What makes a better minibinder for a Paenibacillaceae Fe3+-hydroxamate binding protein

The target is the substrate-binding protein of an ABC-type Fe3+-hydroxamate transport system from Paenibacillaceae, or possibly one domain of it.

Target sequence: MNRKDEAEAWISKFEGKLQRIRDQIDINIAEGTTSITFILYEGEILLGGKGGTLGKLIYEDYGFKMPEQFEKYADGGSVISLEEFVNKPADYFFTQMTDEEMAQMMELFQEPVYQAIPAIKENRIINVTRDKWNYGPYLVDEAVDALIEQVAKAHK

The starting binder is a helical protein of 67 residues: SQKEFMYDFVGPEQYEKMYDSILNLVLDVKEKNEELFEEYKDRLDRAFDEGDYFDAARIKRELEALQ

Backbone model:
């Protein structure tokens, strides 16, 4: 098999993984389910919006909806306070933080104000670590595998 | 890098729109105070060169308060 055939096989395999995620979402996730992307740093939330790689994946490929109260932030790059974040619900949260940052955020989210948010209480927070995102086909493939696993766990 | 991650997280088109939006606020200051313009222009460029969108948001809020 030459290099062209190997690249085509990898692309086909990767597309198959994306389809499996879509199939799991169609079977396991109700139509109209909402989500946002964000990162948390020192008490502030940076919103990803619809235009980045993760945003396009969740809204265009997997069919999540942006909550109406977040549409004014759809361009991405907006920073909001934790106070505003807790008042604007979404069914799922997608993050791109390191494992250490994620652990720190999850410790913070044990506080009662965050536990009142159903997506946090029920662990519908999916982290696609930024160490594995956007580093060529191999590392993107690993990030997609992690996403498949997390979507399956969150739906339980 | 931090900059490359942040660029991909918000998207290239949204990155440019965000920079241009804040730059317009910085340019409005130039007509009134050249020294303050230079300070904000330098700070804005550093924030985007480093992918520090949290400082970019602070710059925007500070400039909006001057309006």
């Amino acid at each position: 098999m030459n290099r062209k055939d190997e690249a085509e096989a990898w692309i086909s395999k990767f597309e198959g993984k994306l389809q499996r995620i879509r199939d799991q979402i169609d079977i396991n996730i109700a139509e109209g389910t909402t989500s946002i992307t964000f990162i948390l740093y020192e008490g502030e939330i940076l919103l990803g919006g619809k235009g980045g790689t993760l945003g396009k994946l969740i809204y265009e490929d997997y069919g999540f909806k942006m909550p109406e109260q977040f549409e004014k932030y759809a361009d991405g790059g907006s920073v909001i306070s934790l106070e505003e974040f807790v008042n604007k619900p979404a069914d799922y949260f997608f993050t791109q933080m390191t494992d250490e940052e994620m652990a720190q955020m999850m410790e913070l989210f044990q506080e009662p104000v965050y536990q009142a948010i159903p997506a946090i209480k029920e662990n519908r927070i999916i982290n696609v670590t930024r160490d594995k995102w956007n580093y060529g086909p191999y590392l993107v493939d690993e990030a997609v595998d992690a996403l498949i696993e997390q979507v399956a766990k969150a739906h339980k | 890098s931090q900059k490359e991650f942040m660029y991909d997280f918000v998207g290239p088109e949204q990155y440019e729109k965000m920079y241009d939006s804040i730059l317009n606020l910085v340019l409005d200051v130039k007509e009134k105070n050249e020294e303050l313009f230079e300070e904000y222009k330098d700070r804005l460029d550093r924030a985007f060169d480093e992918g520090d969108y949290f400082d970019a948001a602070r710059i925007k809020r500070e400039l909006e308060a001057l309006q």

The target's site centers on strands bearing Thr37, Ile39, Tyr41, Glu44, Leu46 and Val79, bordered by glycine-rich loops and by helical Thr53. The binder approaches it with helices 1, 2 and 4. All structures and shifts in binding described here are computed, and none has been checked by experiment. Each mutant is made from, and compared with, the best design so far, called the incumbent.

1. With G11A, predicted affinity falls sharply. The binder's Gly11 lies in the loop after helix 1, just grazing the target's Gly51 and Gly52, and the alanine mutant cannot be placed reliably on the target. There may be no room for a methyl group, or the loop may need a backbone shape that only glycine adopts easily.

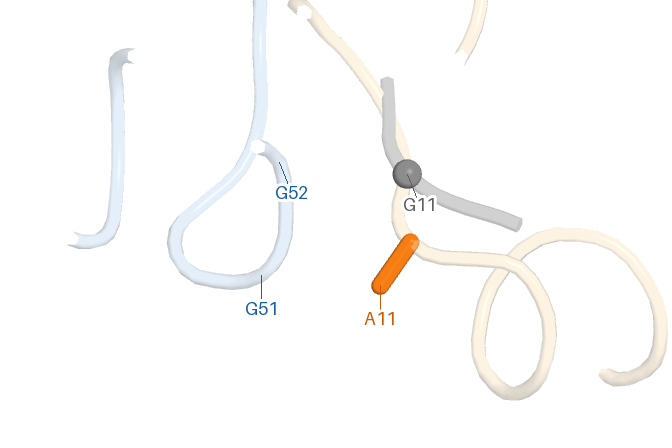
G11A beside target Gly51 and Gly52, with the old side chain in gray, the new one in orange and target residues in blue. The close-ups each come from a single predicted structure, whose polar contacts are dashed; the description keeps to bonds found in a majority of the models.

2. F9R scores far below the incumbent. Phe9, in binder helix 1, nestles among the target's Thr37, Phe38, Ile39, Leu46, Leu47, Gly48 and Gln96. With arginine, no dependable binding arrangement emerges, probably because a flexible, charged chain is a poor substitute for a ring in this largely nonpolar pocket.

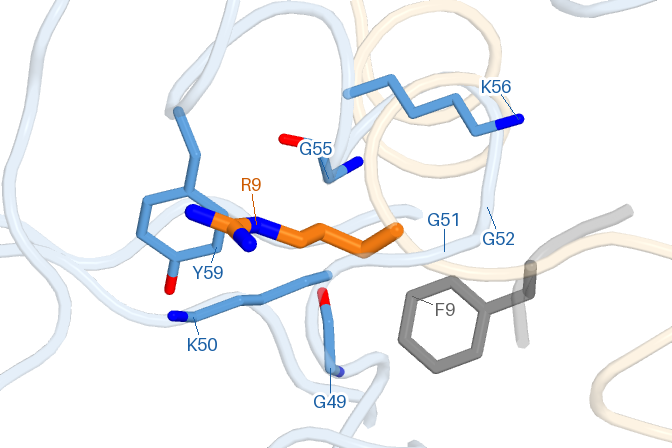
F9R overlaid on the incumbent's pose, near target Lys50, Gly51, Gly52, Lys56 and Tyr59.

3. D8R is computed to be unfavorable. Asp8 in helix 1 forms both a backbone-to-backbone and a side-chain hydrogen bond with target Thr53. Arginine keeps the backbone bond but reaches toward the target's Trp133 and Asn134, touching both and hydrogen-bonding to the latter. The new contacts evidently do not make up for the change, which suggests that a long, positive side chain suits this spot less than an acidic one.

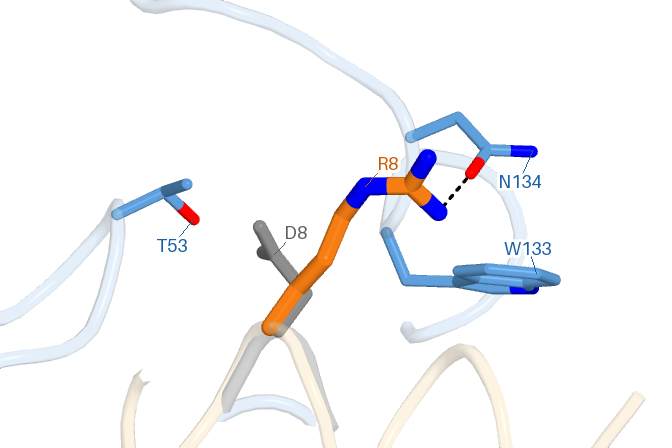
D8R with target Thr53, Trp133 and Asn134.

4. The F54N mutant is predicted to bind worse. Phe54 in helix 4 covers the target's Tyr41, Glu44, Leu46 and Val79. Asparagine stays against Tyr41 and hydrogen-bonds to its backbone and to Glu42, but leaves the rest of the patch. Elsewhere, binder Asp8 gains contact with target Tyr135, and binder Gln14 with target Gly76. The likely lesson is that exposed hydrogen bonds, which compete with water, do not repay lost nonpolar burial.

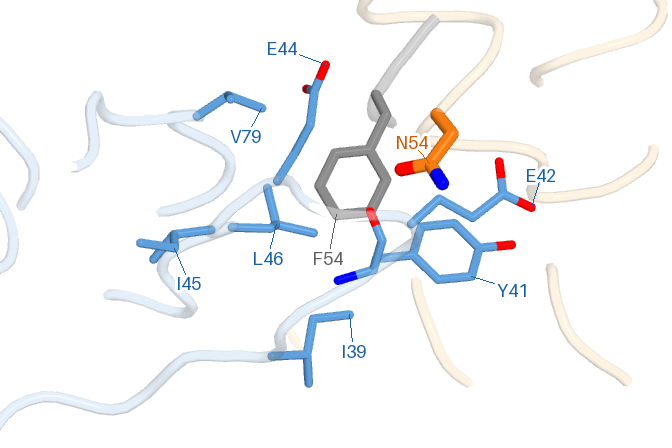
F54N with target Tyr41, Glu42, Glu44, Leu46 and Val79.

5. Y53L scores far above the incumbent and takes its place. Both the old tyrosine and the new leucine in helix 4 rest against target Leu46, while the neighboring binder Phe54 now also reaches target Ile39. A smaller, wholly nonpolar side chain may let the helix settle more snugly on the strands, although so modest a shift in contacts does not fully explain the gain.

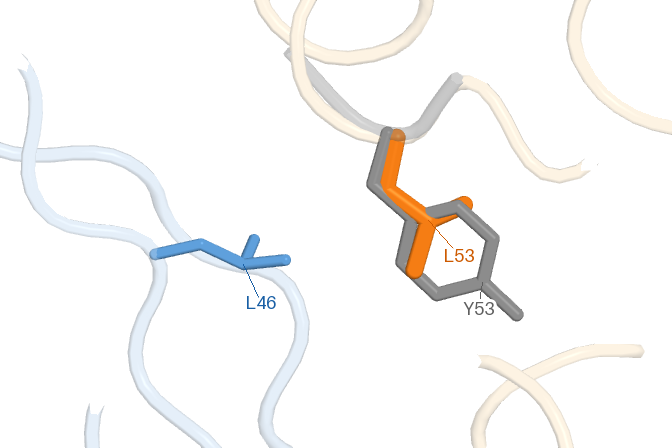
Y53L beside target Leu46, with the old binder overlaid on the new pose.

6. D8E leaves predicted affinity about level, so Asp8 stays. In the current incumbent, Asp8 forms a salt bridge with target Lys17 and hydrogen bonds with Thr53 and Trp133. Glutamate retains the salt bridge and the backbone bond to Thr53 but gives up the side-chain hydrogen bonds, and a few contacts shift elsewhere. Taken with D8R, this suggests that charge matters more here than those particular bonds.

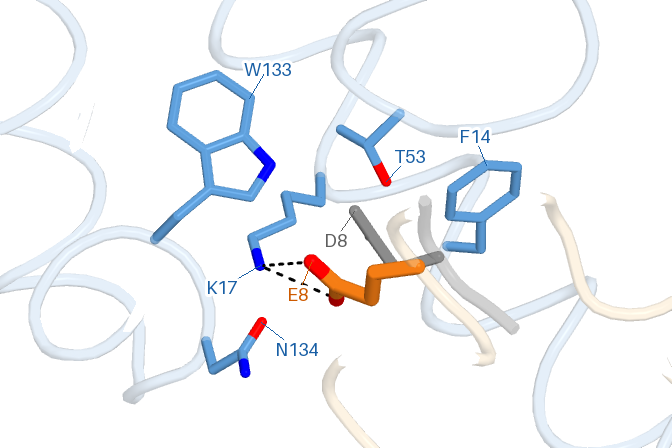
D8E with target Lys17, Thr53, Trp133 and Asn134.

7. F9T is greatly inferior by the score. The binder loses the ring lying between target Ile39 and Leu46, and its position becomes uncertain. Threonine is uncharged, but presumably too short to fill the pocket.

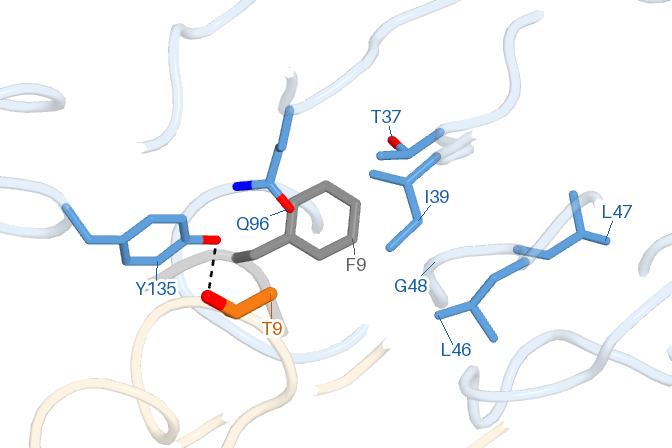
F9T with target Thr37, Ile39, Leu46, Gly48 and Gln96.

8. F54Y scores about even with the incumbent and is not kept. Tyrosine preserves the contacts with target Tyr41, Glu44 and Val79, while losing those with Ile39 and Leu46. Set against the asparagine mutant, it implies that a broad aromatic face is what counts, and that a hydroxyl on its edge is tolerated.

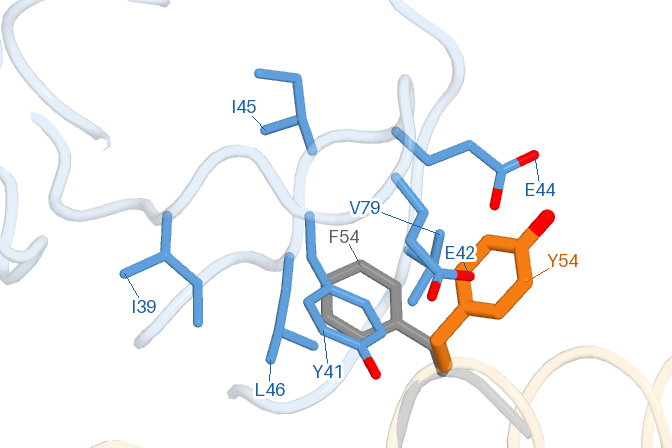
F54Y with target Ile39, Tyr41, Glu44, Leu46 and Val79.

9. For F9D, the predicted loss of affinity is large, and no trustworthy complex is found. Aspartate would leave much of the Phe9 pocket empty and put a charge beside target Ile39 and Leu46, where shedding water is likely to be costly.

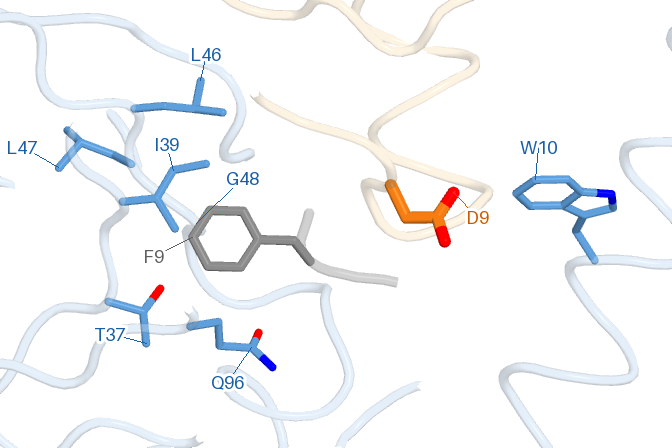
F9D overlaid on the incumbent's pose, with target Thr37, Ile39, Leu46 and Gln96.

10. F9I is predicted to bind much worse, again without a settled placement. Isoleucine is nonpolar, so hydrophobicity alone appears insufficient. Its branched side chain probably cannot match the reach and flatness of phenylalanine along the target's strands.

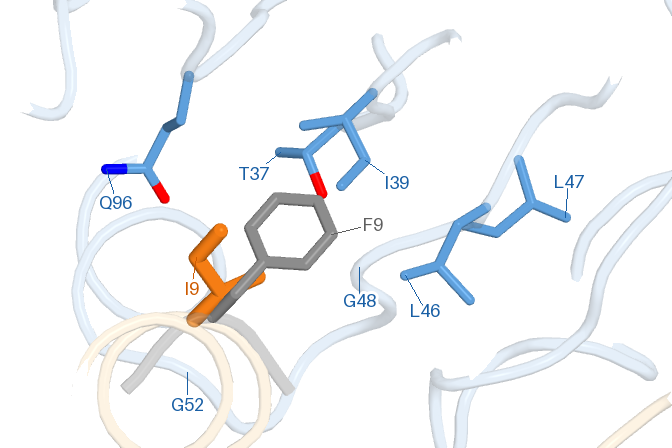
F9I overlaid on the incumbent's pose, with target Ile39, Leu46, Leu47 and Gly48.

11. G11V is computed to be strongly unfavorable. The light contact with target Gly51 and Gly52 gives way to an ill-defined complex, as it does with alanine. Valine is bulkier and restricts the backbone further, so either crowding or loop strain would fit both results.

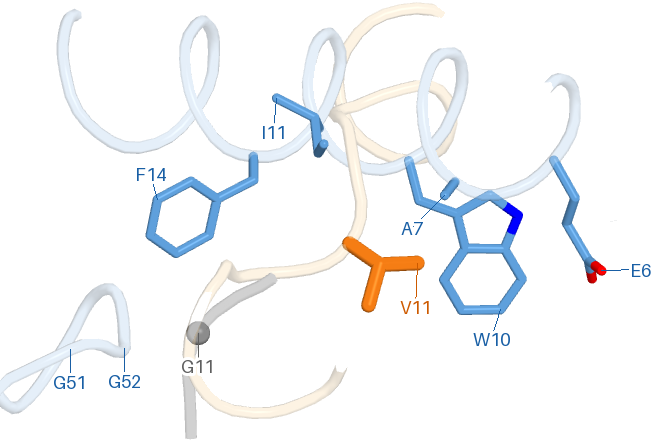
G11V overlaid on the incumbent's pose, near target Trp10, Phe14, Gly51 and Gly52.

12. K3L makes little difference to the score, and the incumbent stands. Lys3, near the start of helix 1, forms a salt bridge with target Glu6, which leucine only brushes. Meanwhile, binder Gln14 gains a hydrogen bond to the backbone of target Gly76, and binder Val10 loses touch with that residue. The peripheral salt bridge seems to contribute little, as is common for exposed ion pairs.

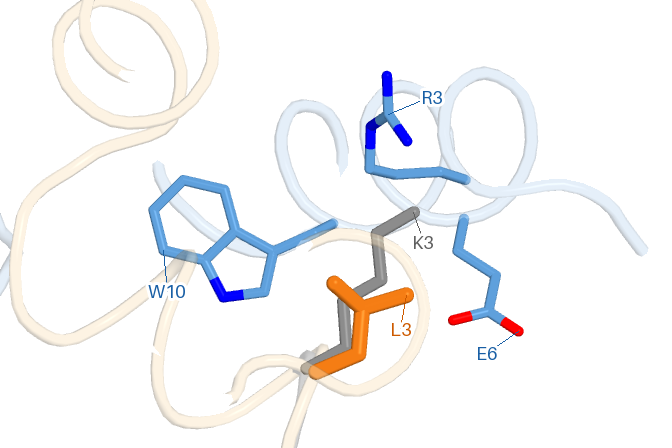
K3L with target Arg3, Glu6 and Trp10.

13. With Y7R, predicted affinity rises, and the mutant becomes the incumbent. Tyr7 in helix 1 leans on target Trp10, whereas arginine has no lasting partner on the target. Binder Gln14 gains the hydrogen bond to the Gly76 backbone, but binder Glu4 leaves Trp10, the Asp8 salt bridge to target Lys17 disappears, and binder Val10 loses a backbone bond to target Gly52. These contacts do not readily explain the gain, particularly as the same Gln14 bond brings no net benefit in K3L.

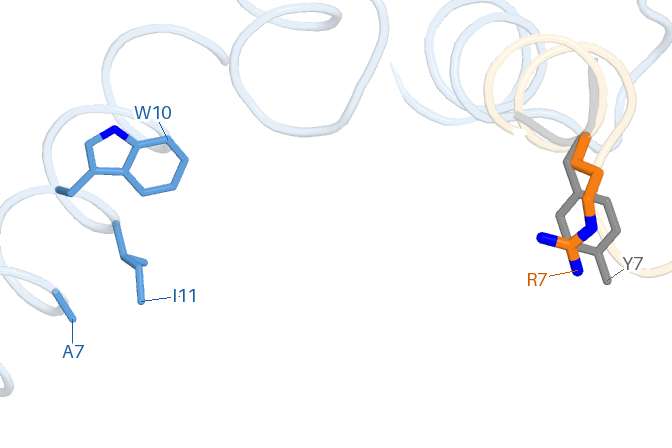
Y7R with target Ala7, Trp10 and Ile11.

14. F9Y is predicted to bind about as well as the incumbent, which keeps Phe9. Tyrosine occupies the same pocket and adds hydrogen bonds to the backbone of target Phe38, Ile39, Leu46 and Gly48. Contacts with Thr37 and Gln96 are lost, as is binder Met6's contact with Ile39. The ring apparently supplies the fit, while the new bonds may just offset these losses and the cost of burying a hydroxyl.

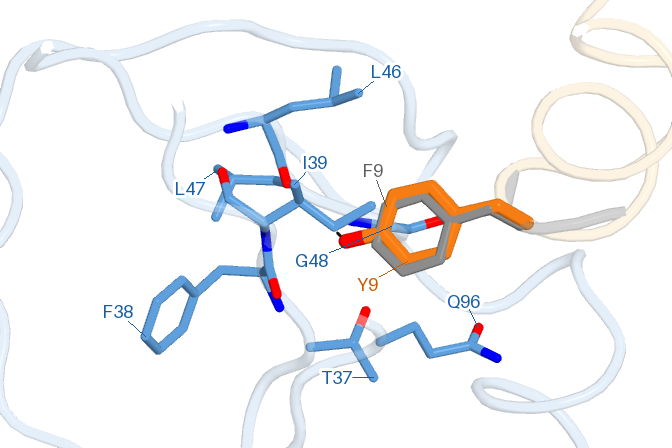
F9Y with target Phe38, Ile39, Leu46, Leu47 and Gly48.

15. F9S sends predicted affinity steeply down, leaving no credible binding mode. Serine has a hydroxyl, as tyrosine does, but no ring to carry it deep into the pocket or to cover target Ile39 and Leu46. That missing bulk is the probable cause.

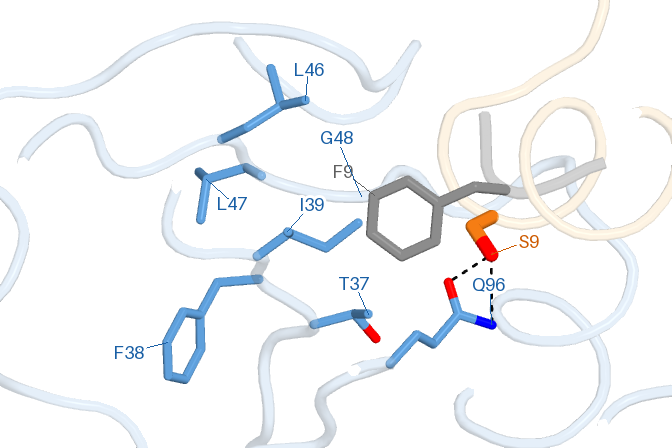
F9S with target Thr37, Phe38, Ile39, Leu46 and Gln96.

16. By the score, F9E is far inferior, and its placement is also unresolved. Glutamate reaches further than aspartate, yet still offers a charge where Phe9 offers a flat, nonpolar surface. The backbone carbonyls lining the pocket would likely be poor partners for it.

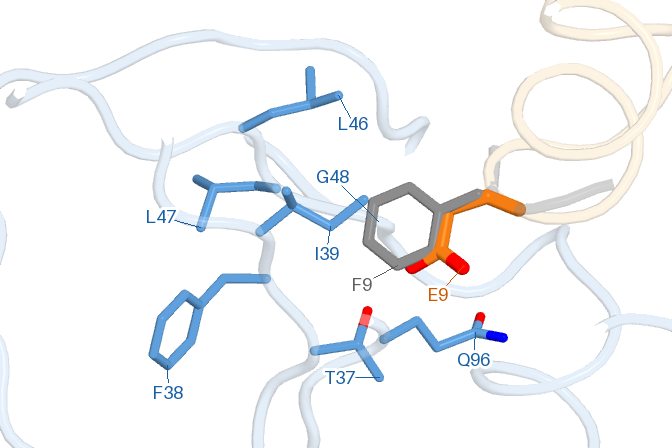
F9E overlaid on the incumbent's pose, with target Phe38, Ile39, Leu46 and Gly48.

17. F5H leaves the score essentially unchanged and is not carried forward. Phe5 in helix 1 lies against target Ile39, Gln96 and Arg130, with a backbone hydrogen bond to Tyr135. Histidine keeps only the Gln96 and Arg130 contacts. These polar neighbors plausibly make the position accepting of a smaller, more polar ring.

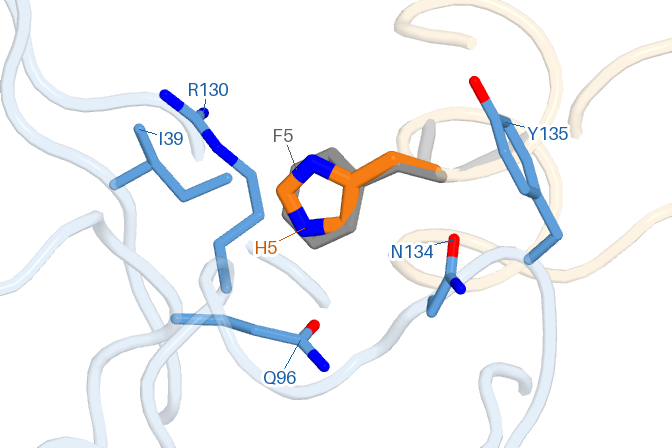
F5H with target Ile39, Gln96, Arg130 and Tyr135.

The best design overall carries Y53L and Y7R. It scores far above the starting binder, and its modelled interface is a confident one.

Final sequence: SQKEFMRDFVGPEQYEKMYDSILNLVLDVKEKNEELFEEYKDRLDRAFDEGDLFDAARIKRELEALQ

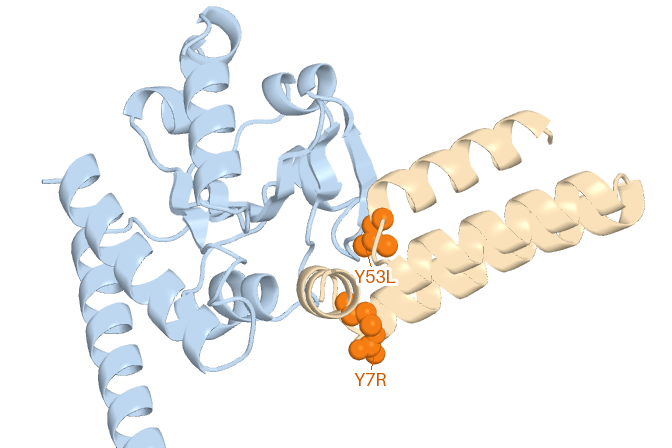
The final complex, with the target in pale blue, the binder in pale orange and the changed side chains, Arg7 and Leu53, as orange spheres.

For this target, the predictions favor an aromatic ring at binder position 9, either phenylalanine or tyrosine, in the pocket by target Ile39 and Leu46, together with glycine at binder position 11. In helix 4 they favor another aromatic at 54, over target Tyr41 and Val79, and leucine rather than tyrosine at 53, against target Leu46. Binder position 8 does best with an acidic residue, its backbone bonded to target Thr53. Arginine is preferred to tyrosine at binder position 7 for unclear reasons, while positions 3 and 5 tolerate the substitutions tried. The binder's Arg58 and Arg61 form salt bridges with target Glu44, and its Met6 touches target Ile39 and Leu46, but their importance is untested. The changes to avoid, by these predictions, are nonaromatic residues at 9, added bulk at 11, a positive charge at 8 and a small polar residue at 54.